How does a binder grip a surface that is largely greasy, yet broken by charged side chains and backbone groups that need polar partners? That is the problem at this site on a Family 3 O-methyltransferase from Mycobacterium, and the binder is a nanobody. All structures and binding outcomes here come from computation, not measurement.

Target sequence: MAGPVDFVLLDGWKDMYLPVVKLLEPQLSPGALIVADNTEMADTQPYLDYVRNTENGYVSVNFRAREADSMEISCRV

Starting nanobody: QVQLQESGGGLVQAGGSLRLSCAASGRFSGPYISGWFRQAPGKEREFVAAVLSSGGYTYNADSVKGRFTISRDNAKNTVSLQMNSLKPEDTAVYYCAALRLSDRITRENYYWGQGTQVTVSS

Modelled complex:
């Protein structure tokens, strides 16, 4: 992954969503999309709190993908 | 394939210091994150600290901020964790990890060491 990052899908360990995004943040281009899977899981909550706060530079929406699953889609603004 | 080997664990009194080191065999083609996780008995694994492969940019968990410093030596392909002002709560098995960066990050992007025990006595 060289240069600015335009897209990333988070699907690994849920408690790593926030650390990974924070480390990638300087490389995210304006308008970059971050898709986080399994956001119904409690371990994702610190990440969700971060990207749902527009003061942190993201606009986010949550989708219910299946009966017990959801995704969070965030755009770097 | 990349393999990770930790060293530097041990027993230390509260207030003391330890330096953990992680040597990687092999190299990723492209950017990656190196880091440390820990797991205390009966608890889930938690993130400790991480650094981008380019160096310079780091991120620490709030519980260790100001006490632990992660650093990377690209020439030696090693990552280190300097742990100062240790507390009994820091007692855990510490795992070195590497995360291969891509547009999709799954559990298959993670590479783990075997772990090294750190015990902080009061």
């Amino acid at each position: 992954m060289a240069g600015p990052v335009d897209f990333v899908l988070l699907d690994g360990w849920k408690d790593m969503y926030l650390p990974v995004v924070k480390l990638l943040e300087p490389q995210l281009s304006p308008g970059a999309l971050i898709v986080a899977d399994n956001t119904e899981m409690a371990d994702t909550q610190p990440y969700l709190d971060y990207v749902r706060n527009t003061e942190n530079g993201y606009v986010s929406v949550n989708f219910r993908a299946r009966e017990a699953d959801s995704m969070e889609i965030s755009c770097r603004v | 394939q990349v393999q990770l080997q930790e060293s530097g664990g041990g027993l230390v009194q509260a207030g003391g210091s330890l330096r953990l080191s992680c040597a990687a065999s092999g190299r990723f083609s492209g950017p990656y994150i190196s880091g440390w996780f820990r797991q205390a008995p009966g608890k889930e694994r938690e993130f400790v600290a991480a650094v981008l492969s380019s160096g310079g940019y780091t991120y620490n968990a709030d519980s260790v901020k100001g006490r632990f410093t992660i650093s990377r030596d690209n020439a030696k392909n090693t990552v280190s964790l300097q742990m100062n002002s240790l507390k009994p709560e820091d007692t855990a098995v510490y795992y070195c990890a590497a995360l291969r960066l891509s547009d999709r990050i799954t559990r298959e992007n993670y590479y783990w060491g075997q772990g090294t025990q750190v015990t902080v006595s009061s």

Numbering runs sequentially along each chain, not by an antibody scheme. Replacements are always in the binder, and each candidate is built on and compared with the baseline, the best design so far.

## Candidate 1

Does Y59→A + T106→I + Y110→D raise binding?

Prediction: It doesn't; it lowers it sharply. In the baseline, Y59 in CDR2 lies against target P19, K22 and L23. In CDR3, Y110 covers target W13 and M16, while T106 grazes target D11 and G12. The candidate has no reliable pose. Losing two aromatic rings is a plausible cause, but the three replacements cannot be separated.

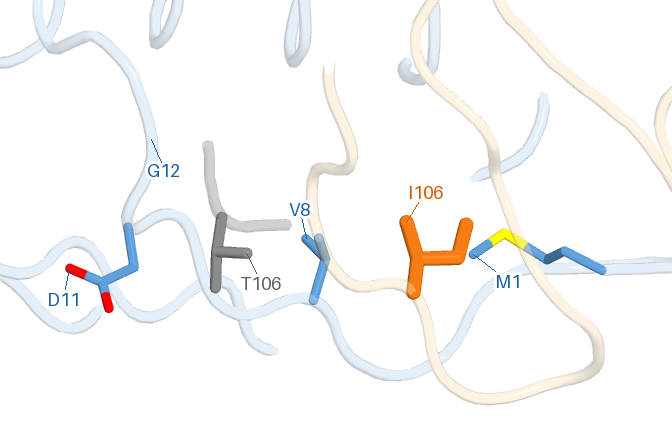
T106→I near target V8, D11 and G12, laid onto the earlier pose, with the old side chain gray, the new one orange and target residues blue. Only one of the repeated predictions is pictured each time, with dashes for its possible hydrogen bonds; some don't hold up in repeat predictions, and the text doesn't count them.

## Candidate 2

Is binding stronger or weaker with Y57→L + I105→S?

Prediction: Weaker. Y57 in CDR2 hydrogen-bonds to the backbone of target K22 and rests on target L23 and P26. I105 in CDR3 contacts target V8 and pairs its backbone with target L9, D11 and G12. No dependable pose emerges, perhaps because leucine lacks the hydroxyl and serine the nonpolar bulk.

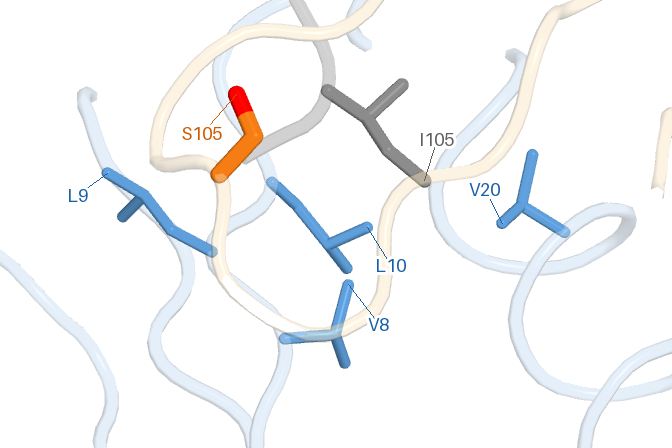
I105→S near target V8, L9, L10 and V20, laid onto the earlier pose.

## Candidate 3

Is my colleague right that S34→M binds more poorly than the baseline?

Prediction: No, it binds more strongly. Neither side chain at this CDR1 position touches the target steadily, and framework W112 even loses contact with target W13, so the contacts don't explain the gain. S34→M joins the baseline.

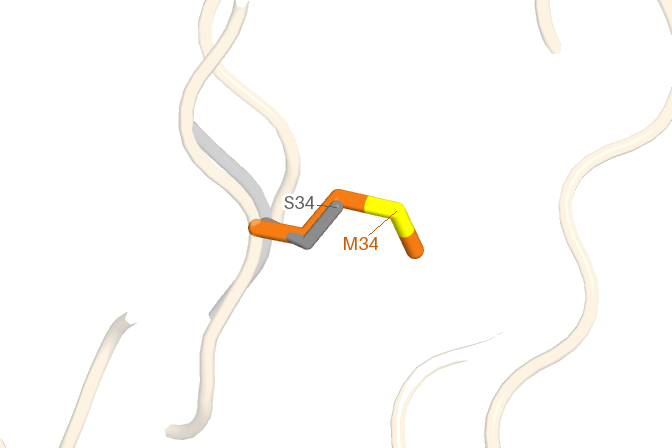
S34→M, with no target residue close enough to draw.

## Candidate 4

Could you say whether L101→M + Y110→D is favourable?

Prediction: No, strongly unfavourable. These CDR3 replacements alter L101, which sits against target L24, and Y110, which covers target W13 and M16. The pose becomes uncertain. Y110→D is shared with candidate 1, which casts suspicion on placing a small charged group against these nonpolar residues.

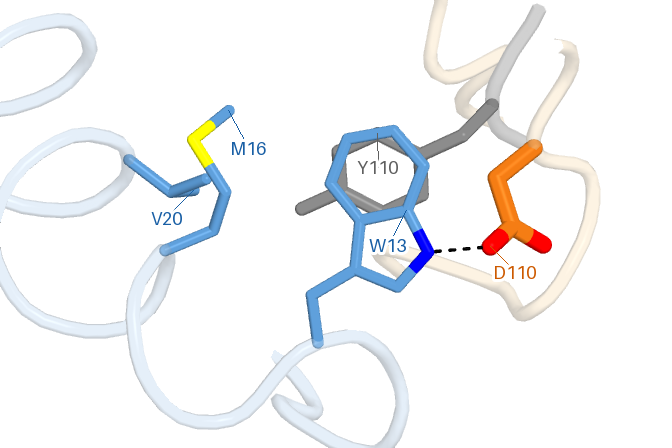
Y110→D near target W13, M16 and V20.

## Candidate 5

Is R107→E harmful or helpful?

Prediction: Neither, apparently. Both side chains at this CDR3 position lean on target G12 and W13. Since reversing the charge changes little, the contact probably relies on the carbon stem they share. The baseline keeps R107.

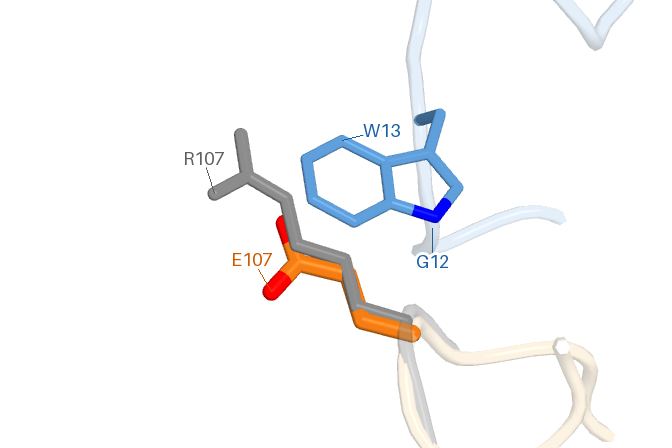
R107→E beside target G12 and W13.

## Candidate 6

Could you tell me whether G30→S + P31→L improves affinity?

Prediction: Yes, affinity improves. In CDR1, G30 has no steady contact and P31 simply rests on target M1. Now S30 touches M1 and hydrogen-bonds to its backbone, while L31 makes a backbone hydrogen bond to M1 and contacts both it and target Q27. Serine supplies a hydroxyl, and leucine a backbone NH that proline lacks, so either may help.

Elsewhere, binder W112 regains target W13, while the salt bridge from binder R45 to target D15 is lost. Both replacements enter the baseline.

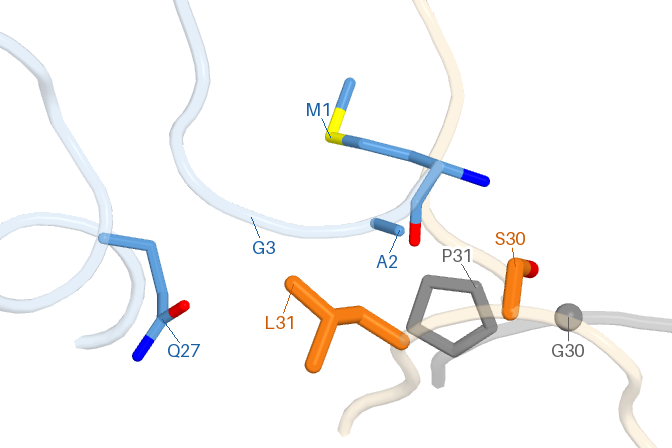
P31→L + G30→S near target M1, A2 and Q27.

## Candidate 7

Does R104→P raise binding?

Prediction: It doesn't; it lowers it greatly. R104 in CDR3 lies on target L9 and forms a salt bridge with target D11, whereas proline makes no steady contact. Binder D103 also loses its backbone bond to target L9, and binder I105 leaves target V8. Proline probably both removes a useful charge and distorts the loop's pairing with the target strand.

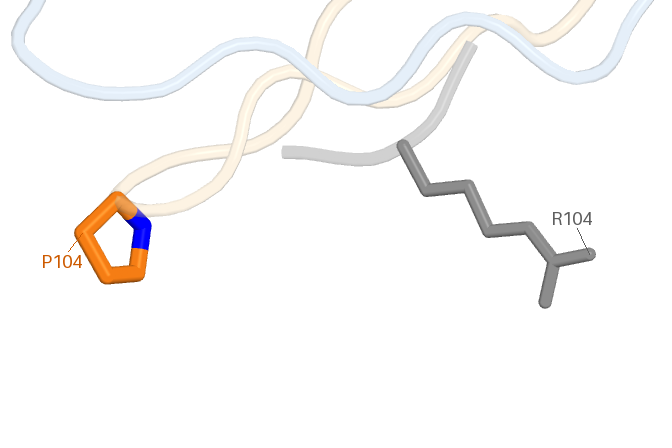
R104→P, with the old binder laid onto the new pose and no target residue close enough to draw.

## Candidate 8

Which word fits binding with L52→S: stronger or weaker?

Prediction: Weaker. L52 in CDR2 brushes target L23 and Q27, and serine brushes only L23. Binder S30 and L31 lose their hydrogen bonds to target M1, and binder S54 its bond to target Q27. In this pose, leucine may help position its neighbours.

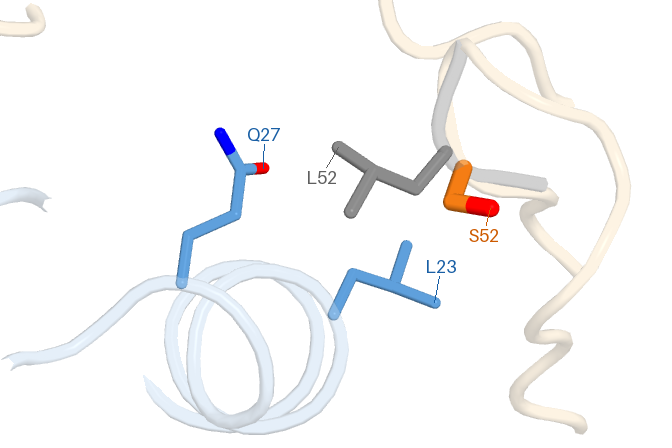
L52→S near target L23 and Q27.

## Candidate 9

My colleague thinks L52→S + Y59→D binds more poorly than the baseline. Is that true?

Prediction: No, binding is comparable. The pose shifts, and S52 now sits against target P26 and Q27. D59 gives up the tyrosine's contacts with target P19, K22 and L23 and approaches the like charge of target E25. Binder I33 gains target L24 and Q27, though the bonds to target M1 go. Y59→D thus offsets the cost of L52→S, possibly through the shift. Neither is kept.

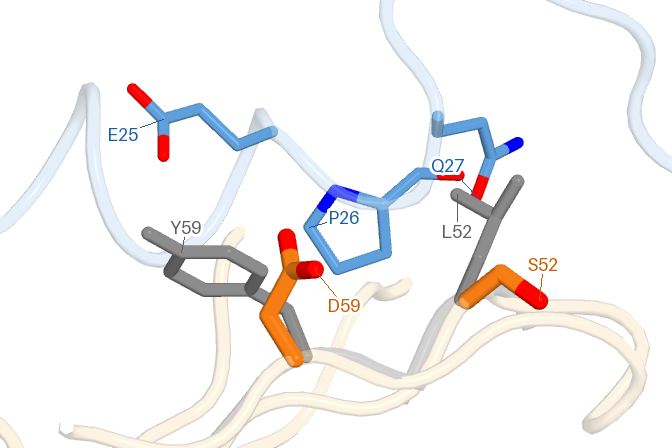
Y59→D + L52→S near target E25, P26 and Q27, with the old binder laid onto the new pose.

## Candidate 10

May I ask whether Y57→F + Y59→V is favourable?

Prediction: No, highly unfavourable. F57 stays on target P26, as the tyrosine does. V59 keeps target P19 and L23 but no longer reaches target K22, and binder S54 loses its hydrogen bond to target Q27. The missing hydroxyls or valine's shorter reach could be responsible.

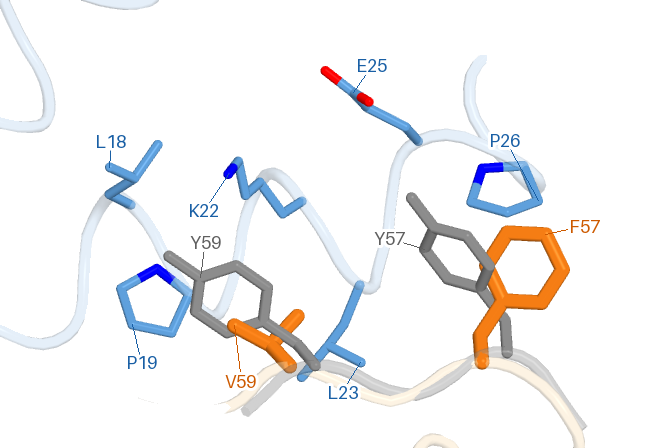
Y59→V + Y57→F near target P19, K22, L23 and P26.

## Candidate 11

Is I105→M + Y110→S harmful or helpful?

Prediction: Very harmful, apparently. Methionine replaces the branched side chain against target V8, and serine replaces the ring on target W13. No trustworthy pose remains. Two nonpolar CDR3 contacts change together, so neither can be blamed alone.

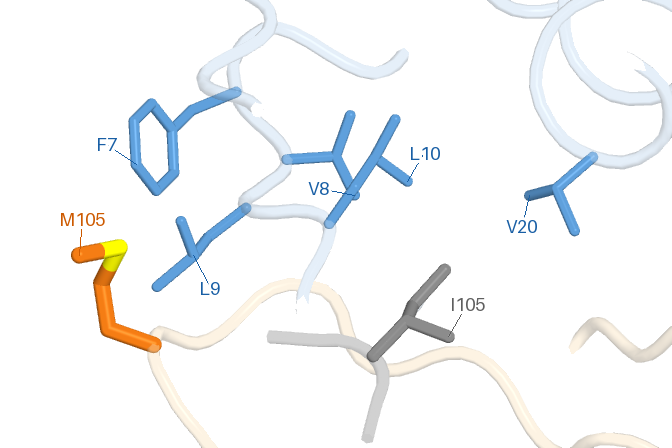
I105→M near target V8, L9, L10 and V20, laid onto the earlier pose.

## Candidate 12

Would you tell me whether T58→L improves affinity?

Prediction: No, affinity drops. Both side chains at this CDR2 position only skim target L23, so the added hydrophobic bulk finds little to hold. Binder S30 and L31 lose their bonds to target M1, and binder F47 leaves target M16. Despite a restored salt bridge from binder R45 to target D15, the wider fit seems to suffer.

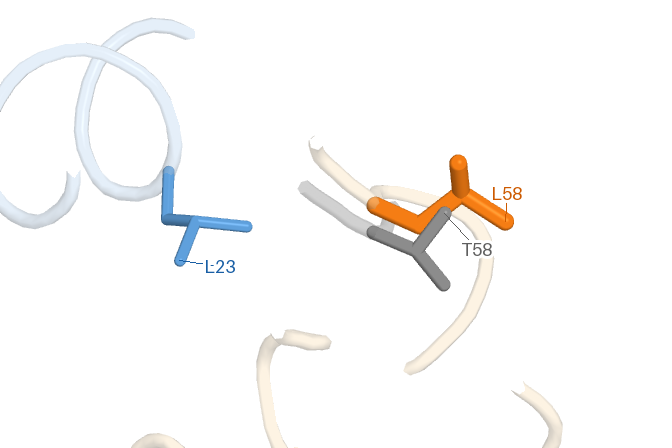
T58→L near target L23.

## Candidate 13

Does Y110→R raise binding?

Prediction: It doesn't; it lowers it steeply. Tyrosine rests on target W13, and with arginine the pose cannot be placed reliably. This single replacement shows that the position matters in itself. A flexible, charged side chain appears to be a poor substitute for the ring.

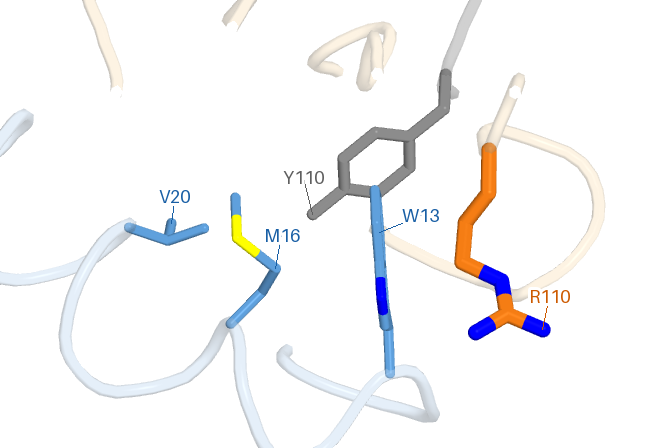
Y110→R near target W13, M16 and V20.

## Candidate 14

Is binding stronger or weaker with Y110→F?

Prediction: Much weaker. Phenylalanine contacts target M16 instead of target W13, and binder S30 and L31 lose their bonds to target M1. A ring alone is evidently not enough. The only chemical difference is the hydroxyl, which may hold the tyrosine in place through a polar interaction.

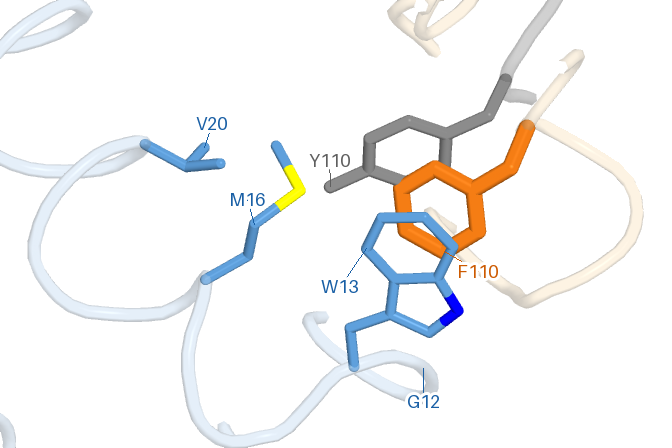
Y110→F near target G12, W13, M16 and V20.

## Candidate 15

Does L52→S + Y57→R + Y59→D bind more poorly than the baseline, as my colleague thinks?

Prediction: No, it binds more strongly. The pose shifts, and all three new CDR2 side chains gather on target P26. D59 leaves the tyrosine's partners, target P19, K22 and L23, and lies near target E25. Binder I33 gains target L24 and Q27, and binder F37 moves from target M16 to P19. Binder L31 loses its backbone bond to target M1.

Only Y57→R separates this from candidate 9, so arginine makes the difference in this setting. Its positive charge may ease the repulsion between binder D59 and target E25, although no salt bridge to the target appears. All three replacements enter the baseline.

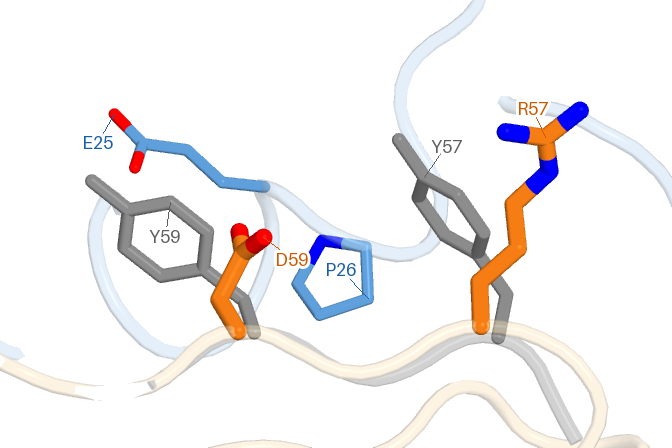
Y59→D + Y57→R near target E25 and P26, with the old binder laid onto the new pose.

## Candidate 16

Could you say whether T106→Y is a favourable change?

Prediction: No, unfavourable. T106 lightly touches target D11 and G12, while tyrosine finds no steady partner. Binder R104 loses its salt bridge to target D11, suggesting that the bulky ring unsettles this stretch of CDR3.

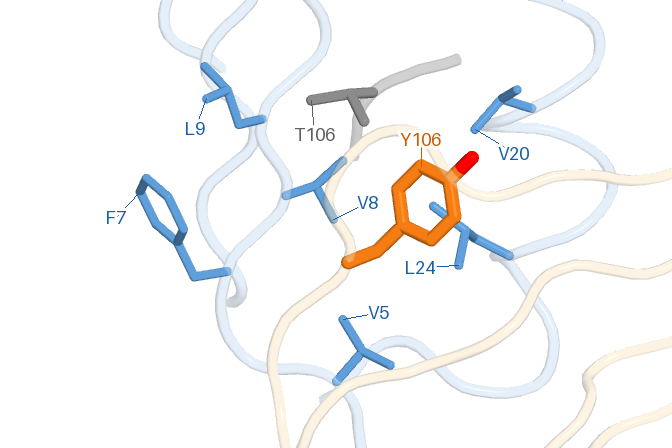
T106→Y with target V8, L9, V20 and L24, the old binder laid onto the new pose.

## Candidate 17

Is S52→T harmful or helpful?

Prediction: Very harmful, apparently. Threonine keeps serine's contact with target P26 and adds target Q27, while binder S30 loses its hydrogen bond to target M1. The extra methyl may crowd the shifted pose, but the contacts hardly explain so large a drop.

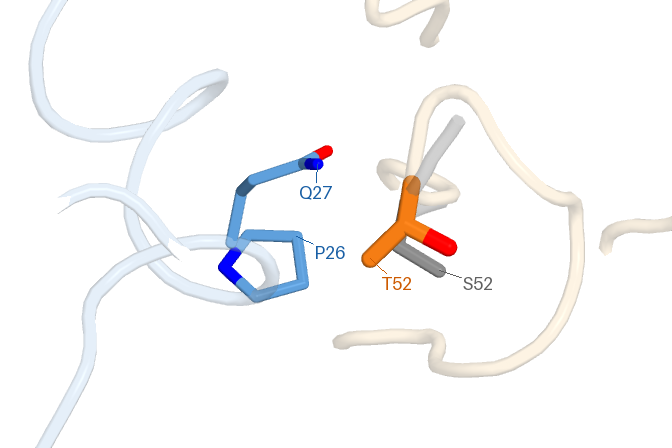
S52→T beside target P26 and Q27.

## Candidate 18

Could you tell me whether L31→P + R57→S improves affinity?

Prediction: No, affinity drops heavily. Proline rests on target M1 where leucine touches target A2, and serine gives up arginine's contact with target P26. The hydrogen bonds from binder S30 and S53 to the backbone of target M1 and A2 disappear, as does binder L101's contact with target V5. Either a stiffer CDR1 or the missing arginine could be the cause.

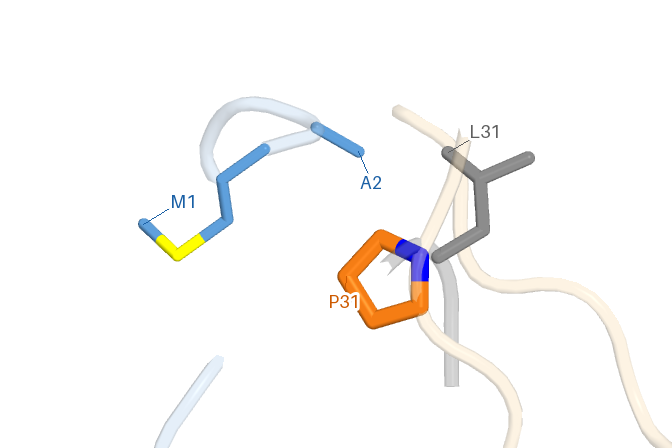
L31→P near target M1 and A2.

## Candidate 19

Does L31→E + S102→N raise binding?

Prediction: It doesn't; binding is flat. E31 keeps leucine's contact with target A2 and adds target M1. In CDR3, asparagine grazes target V8 just as serine does. Binder I105 leaves target L10, and binder S30 loses its bond to target M1, so that bond seems dispensable here. The baseline stays.

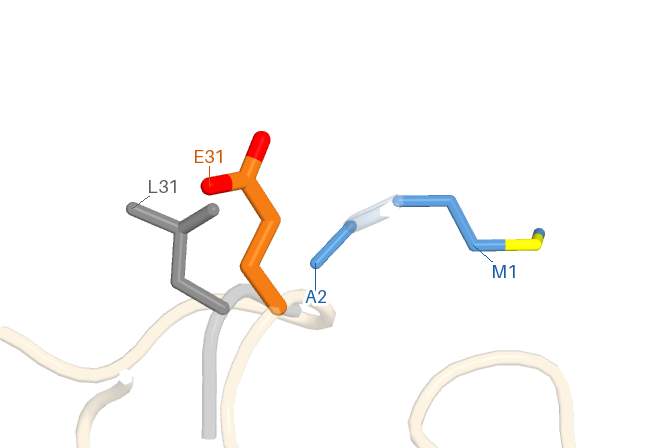
L31→E beside target M1 and A2.

## What this target wants

The best design is candidate 15, carrying G30→S + P31→L + S34→M + L52→S + Y57→R + Y59→D. It is predicted to bind far better than the starting nanobody, with a confidently modelled interface.

Final nanobody: QVQLQESGGGLVQAGGSLRLSCAASGRFSSLYIMGWFRQAPGKEREFVAAVSSSGGRTDNADSVKGRFTISRDNAKNTVSLQMNSLKPEDTAVYYCAALRLSDRITRENYYWGQGTQVTVSS

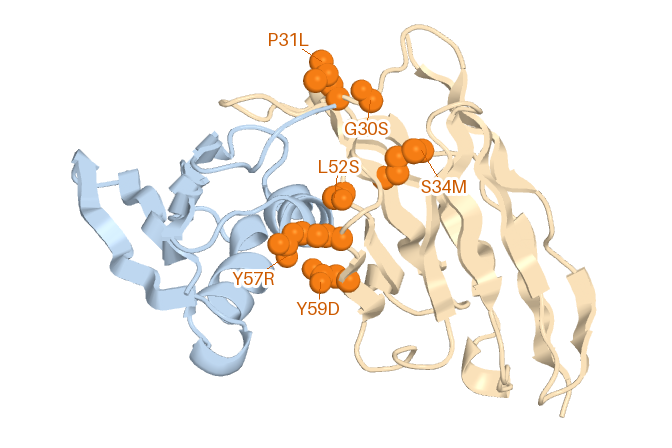
The whole final complex, target pale blue and binder pale orange, with side chains that differ from the start as orange spheres.

The predictions favor a CDR3 that pairs its backbone, through D103 and I105, with target L9, D11 and G12. They favor arginine at 104 for the salt bridge to target D11. Above all they favor tyrosine at 110, which in the final model lies on target M16 and V20 and hydrogen-bonds to the backbone of target W13. Nonpolar binder residues I33, F37, L99 and I105 cover the helical patch of target P19, V20, L23 and L24.

Around target P26, the favored arrangement is a small S52, a long, positive R57 and D59, taken as a set. Binder S30, L31 and S53 hold target M1 and A2, and M34 is favored for reasons the contacts leave open. Position 107 tolerates either charge, and 31 and 102 accept glutamate and asparagine together.

The predictions argue against proline at 104, tyrosine at 106, leucine at 58, threonine at 52 in the shifted pose, and every tested replacement of Y110, even phenylalanine.